# Reshaping a nanobody against a cupredoxin domain

A phenylalanine on a target loop, with a glutamate on one side and a histidine on the other, marks this site on a cupredoxin domain-containing protein from Pseudomonadota. All structures and outcomes here were computed, and none was checked by experiment.

Target: MKKLLISLFFLAPALALAQTPEFRITIKDHRFTPAEVRVPANKKIKLIVANEDSTSEEFESHPLNREKVIPGKSKAQIFIGPLKPGRYPFVGEFHEATAKGVIVAE

Starting nanobody: QVQLQESGGGLVQAGGSLRLSCAASGNVSSDDPMGWYRQAPGKEREFVAGIDTDGTNYADSVKGRFTISRDNAKNTVYLQMNSLKPEDTAVYYCAALVASELFKYWGQGTQVTVSS

Modelled complex:
Amino acid sequence: MKKLLISLFFLAPALALAQTPEFRITIKDHRFTPAEVRVPANKKIKLIVANEDSTSEEFESHPLNREKVIPGKSKAQIFIGPLKPGRYPFVGEFHEATAKGVIVAE
Amino acid sequence: QVQLQESGGGLVQAGGSLRLSCAASGNVSSDDPMGWYRQAPGKEREFVAGIDTDGTNYADSVKGRFTISRDNAKNTVYLQMNSLKPEDTAVYYCAALVASELFKYWGQGTQVTVSS
């Protein structure tokens, strides 16, 4: 019995094709919307933070280790994670009384 | 390049007042937010007051006692601190969000000590 059944048994799933999950947050009237953002744990995450106010804001989070200045009427991409399951608070730097939010990794 | 220089700190009795100043040099626009933070020994730095073209905002712990103001002609921000309490004892830092540089700058800090 001749055999030449080599080489086509390896089905590599398209693992590298998984897109980075993207989540959008809007700053308006010095508030984040949504204020709670649920993201998958253990994955790299792309946040799109759009500042609709005319004044600059800073997305600030010590647990996320991120500080990003976002000029008025502009947006920024902020990459976070992979995050362990948990809650990761963030604020708008100079509007902390109103600009509050949390990333929930689950 | 931006530099922030705080002044006006010192020792004061409880119930007293101090006025802090923060002079900004370099490319800081009047549209750039500025404000004050403080850090007490063994604690994290916390927000105190901020000012921008939309107005002012304050931490709950200082509302009604502290007033932030800005003199755009001098590129200087002030913190008027009234009715001071021992828990206000901290190093006070000025900060600016400079949009043209996409950067937050900090001053070196000024010590405020409120004795009982």

Residues are numbered sequentially along each chain, without an antibody numbering scheme. The binder's Y37, F47, P33, A95 and L97 initially surrounded that phenylalanine, target F94. Each candidate carried binder mutations made on the template, meaning the best design so far.

## CDR3 and the acidic strands

Benchmarked against the template, A99F ranked lower for predicted binding. The CDR3 alanine had rested against target P71, and with phenylalanine there the complex could not be modelled confidently. The ring may have been too large for so close a contact.

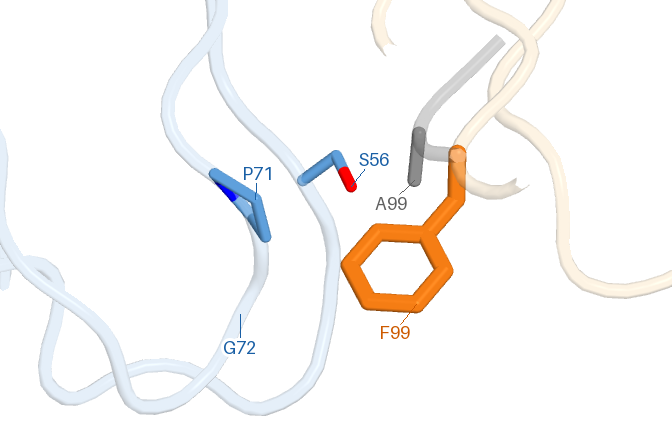
Binder A99F near target S56, P71 and G72, with the old side chain gray, the new one orange and target residues blue. The close-ups each come from a single predicted structure, whose polar contacts are dashed; the text goes by what most predictions agree on, which may be fewer bonds.

The next candidate, F103S/K104H, was a predicted regression. Binder F103 had only grazed target V69, but K104 had formed salt bridges with target E58, E60, E67 and E93. No reliable pose emerged. A shorter, mostly neutral histidine would serve that acidic cluster poorly, although the serine may also have contributed.

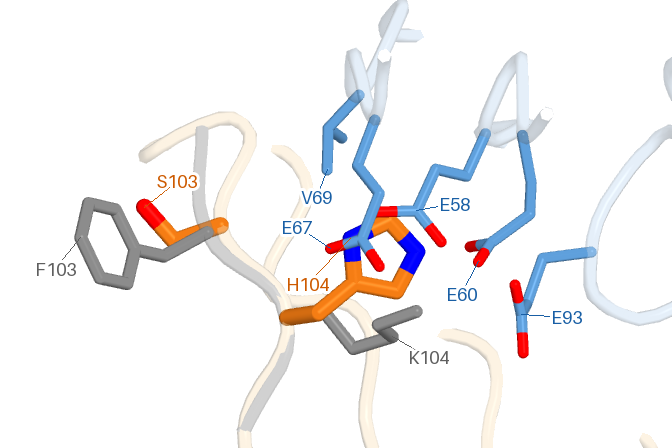
F103S/K104H laid onto the earlier pose, near target E58, E60, E67, V69 and E93.

The computed effect of F103Y was about neutral. Tyrosine brushed target V69 just as phenylalanine had, suggesting that the added hydroxyl found little to do at this edge of the interface.

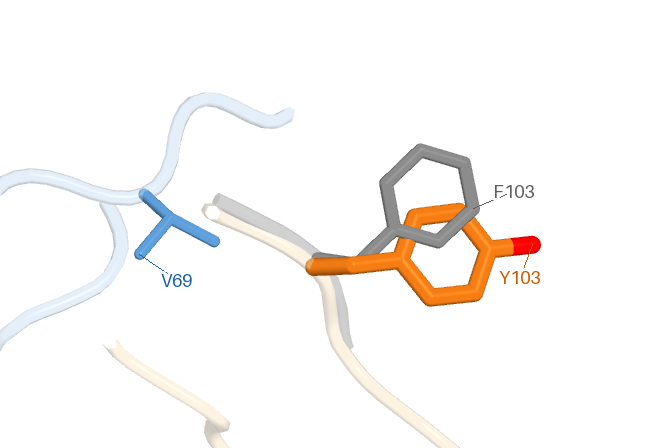
F103Y beside target V69.

Evaluated together, L97R/L102F were predicted to be detrimental. In CDR3, L97 had lain against target E57, E58 and F94, and L102 against target P71. The candidate had no dependable pose. Despite the nearby acids, arginine may have fitted poorly in a space suited to leucine, but the two mutations were not separated.

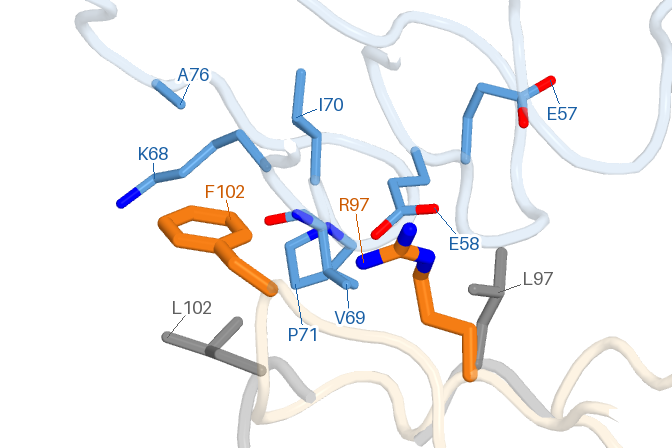
L97R/L102F laid onto the earlier pose, near target E57, E58, K68, V69 and P71.

## CDR1 and the CDR3 flank

Predicted affinity decreased following P33R. This CDR1 proline had nestled against target S56 and F94, and the arginine version could not be placed with confidence. A long, charged chain was probably a poor substitute for a compact ring beside an aromatic group.

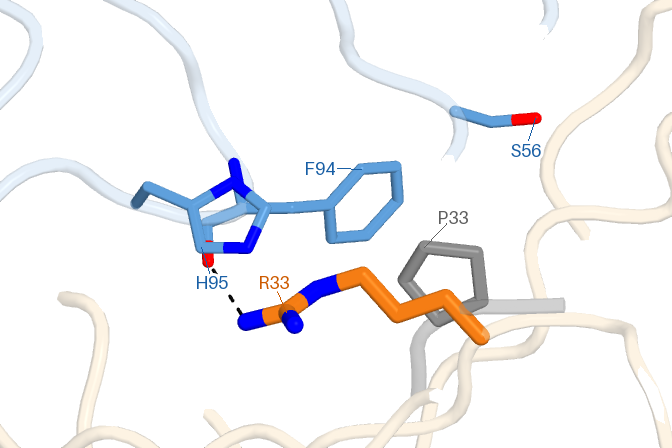
P33R near target S56, F94 and H95.

With the binder carrying L102E, its expected affinity rose sharply. Glutamate kept the leucine's contact with target P71 and added a salt bridge to target K68, while binder D52 lost its hydrogen bond to target H95. The new charge pair likely explained the gain: even a largely acidic site can offer a basic partner. This candidate became the template.

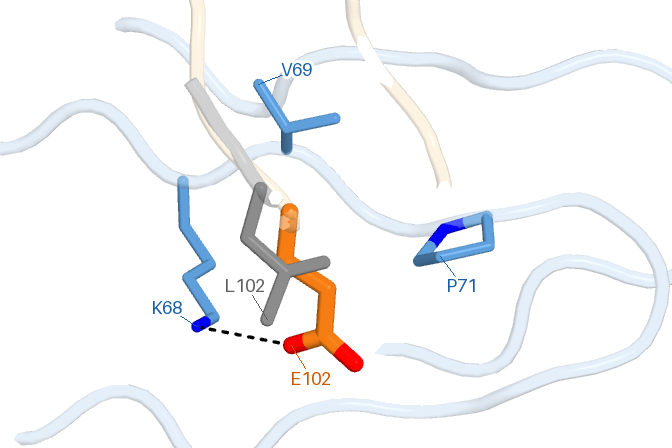
L102E beside target K68, V69 and P71.

Against that template, D32S ranked far lower for predicted binding and gave no trustworthy pose. The CDR1 aspartate had made no consistent contact with the target, so the contacts did not explain the drop. It may have helped to shape its own loop.

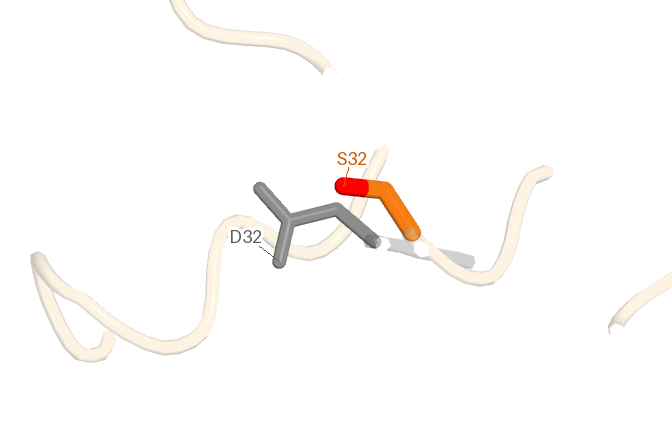
D32S, with no target residue close enough to be drawn.

## CDR2 and its neighboring loops

D52L was a predicted improvement. In CDR2, the aspartate had been left touching only target T55, whereas leucine packed against both T55 and target H95. Once a charged group has no hydrogen-bond partner, a nonpolar side chain of similar size can cover the surface at a lower cost in shed water, which may have happened here. L52 was carried forward.

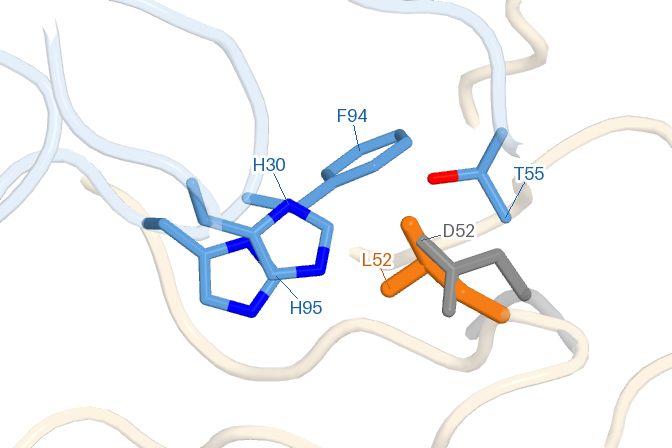
D52L among target H30, T55, F94 and H95.

The modelled effect of G50L/T53H/N57I/A99F was strongly detrimental, and the pose became uncertain. Binder G50 and T53 had only skimmed target F94 and T55, respectively. Binder N57 had leaned on target H95 and hydrogen-bonded to the F94 backbone, which an isoleucine side chain cannot do. A99F had already fared worse alone, so blame could not be assigned to any one CDR2 mutation.

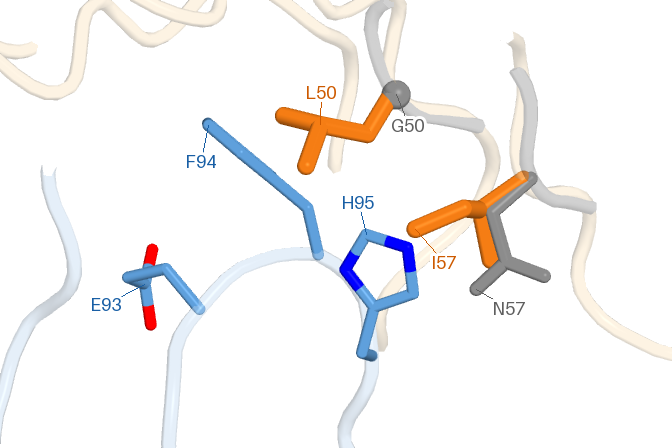
G50L and N57I laid onto the earlier pose, near target E93, F94 and H95.

The combination D31S/T53S/V98I/F103K was computed to be beneficial and became the template. All four positions were peripheral. Binder S31 stayed clear of the target, S53 grazed target S54 and T55, I98 newly brushed target V69, and K103 touched it as lightly as phenylalanine had. Elsewhere, binder D54 gained packing on target T55, and Y37 lost packing on target E93. Removing an acid and adding a lysine may have suited the acidic site, but no single contact accounted for the gain.

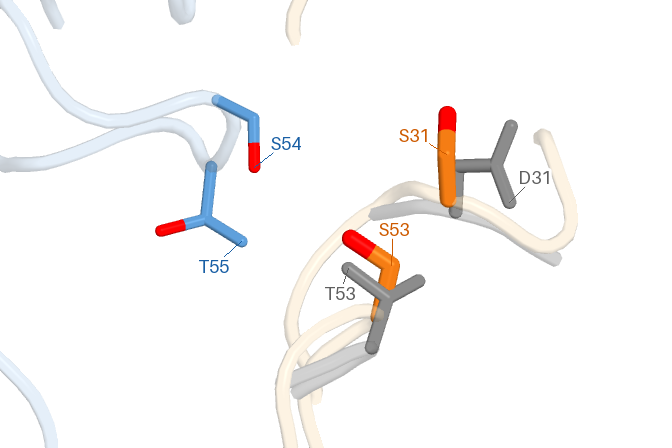
D31S and T53S, with target S54 and T55 drawn.

## Polar anchors and the walls around target F94

Expected affinity fell steeply following D54S/K104N. In CDR2, D54 had hydrogen-bonded to target H30, while K104 had engaged the target's glutamate cluster. Both replacements were shorter and uncharged, and no convincing pose remained. Either loss could have been responsible.

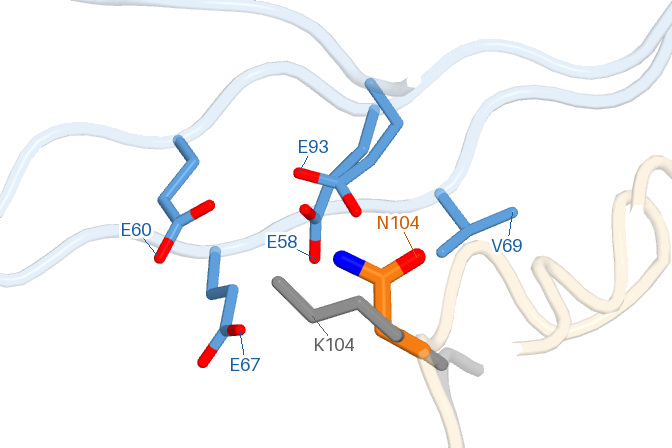
K104N laid onto the earlier pose, near target E58, E60, E67, V69 and E93.

When the binder carried A95F/L97F, its predicted affinity dropped heavily. Binder A95 had sat against target F94, and L97 now lay among target S56, E57, E58, V69, E93 and F94. The candidate found no settled binding position. Two added rings probably overfilled a space that was already well packed.

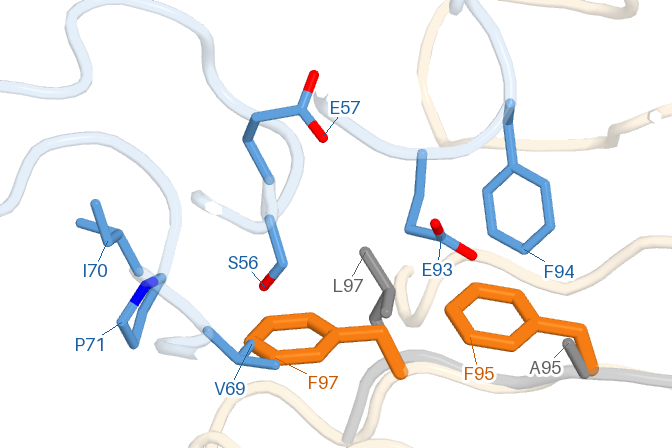
A95F/L97F laid onto the earlier pose, near target S56, E57, V69, E93 and F94.

Compared with the template, G50D/L52F ranked far lower for modelled binding and lacked a reliable pose. Binder G50 had been just within reach of target F94, and L52 had covered target T55 and H95. A charge beside the target's ring, excess bulk at position 52, or both could have disrupted the fit.

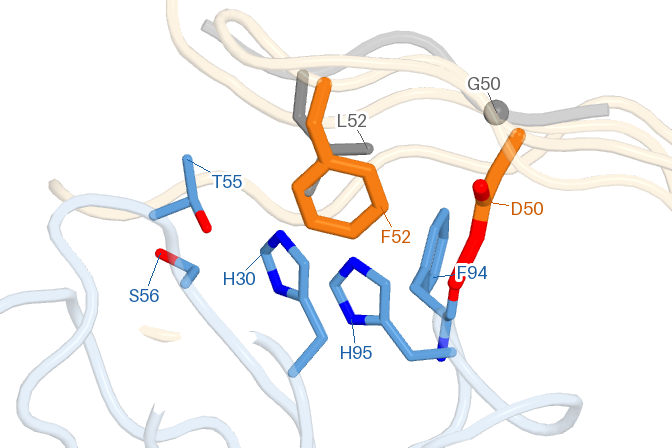
G50D/L52F near target H30, T55, S56, F94 and H95.

G50A/S53T registered as a predicted improvement and was carried forward. Alanine turned glycine's glancing contact with target F94 into real packing, the restored threonine only grazed target T55, and binder Y37 regained packing on target E93. A methyl group plausibly filled a gap too small for leucine or aspartate, though G50A was never tried alone.

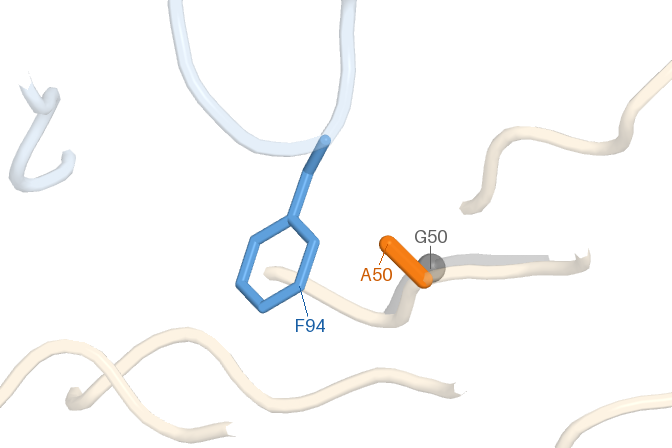
G50A beside target F94.

The predicted effect of D54V was unfavorable. Valine gave up the hydrogen bond to target H30 and made only slight contact with target T55. Binder P33 and T53 gained packing on T55, while L97 lost it on target E58. Unlike the aspartate replaced at position 52, this one had a polar partner, which probably made it worth keeping.

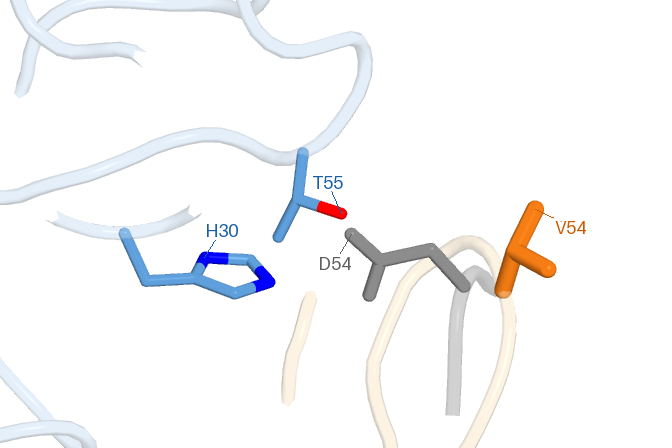
D54V near target H30 and T55.

P33Q/T53S/L97I/K104G was computed to be strongly detrimental, with no credible pose. It replaced binder P33 and L97, both in contact with target F94, and removed the lysine facing the target's glutamates. T53S had appeared in an improved candidate, so the other three mutations were the likelier causes.

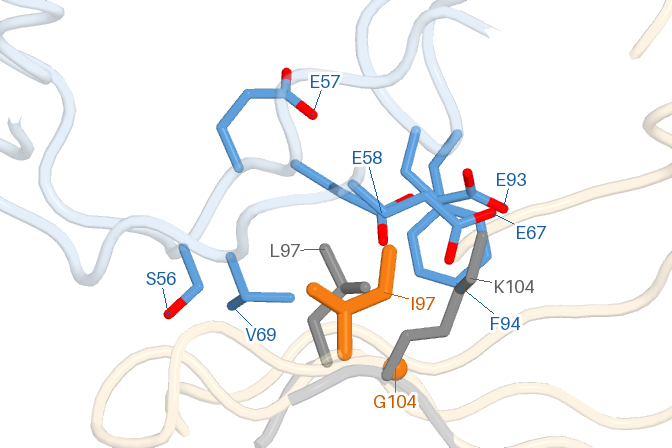
L97I and K104G laid onto the earlier pose, near target S56, E57, E58, E67, V69, E93 and F94.

## The complete interface

The best design carried D31S/G50A/D52L/V98I/L102E/F103K. It ranked far above the starting nanobody for predicted binding, and its interface was modelled with confidence.

Final nanobody: QVQLQESGGGLVQAGGSLRLSCAASGNVSSSDPMGWYRQAPGKEREFVAAILTDGTNYADSVKGRFTISRDNAKNTVYLQMNSLKPEDTAVYYCAALIASEEKKYWGQGTQVTVSS

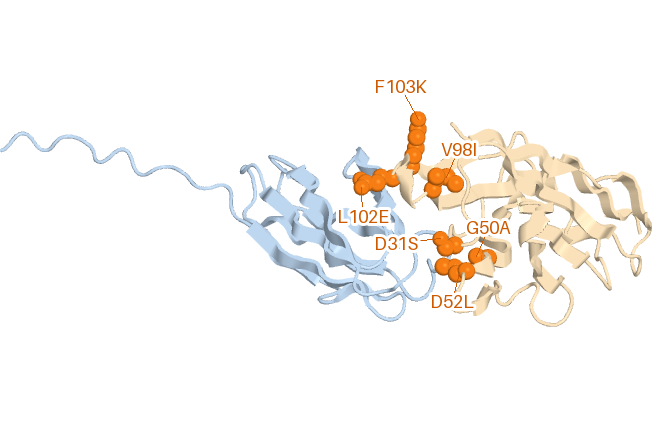
The final complex, with the target pale blue, the binder pale orange and side chains that differ from the start shown as orange spheres.

The predictions favored a snug enclosure for target F94, built from binder Y37, F47 and L97 together with compact P33, A50 and A95. They also favored leucine at binder position 52, against target T55 and H95, and a small residue at 99, against target P71.

Around that core, the preferred polar groups had specific partners: binder K104 with the target's glutamate cluster, E102 with target K68, and D54 with target H30. Binder N57 bonded to the target F94 backbone, and Y37 to that backbone and to target E93 and E96. Binder position 103 appeared tolerant, whereas D32 mattered despite having no steady contact. Above all, the predictions argued against adding bulk or charge beside target F94, and against removing charged groups that already had a partner.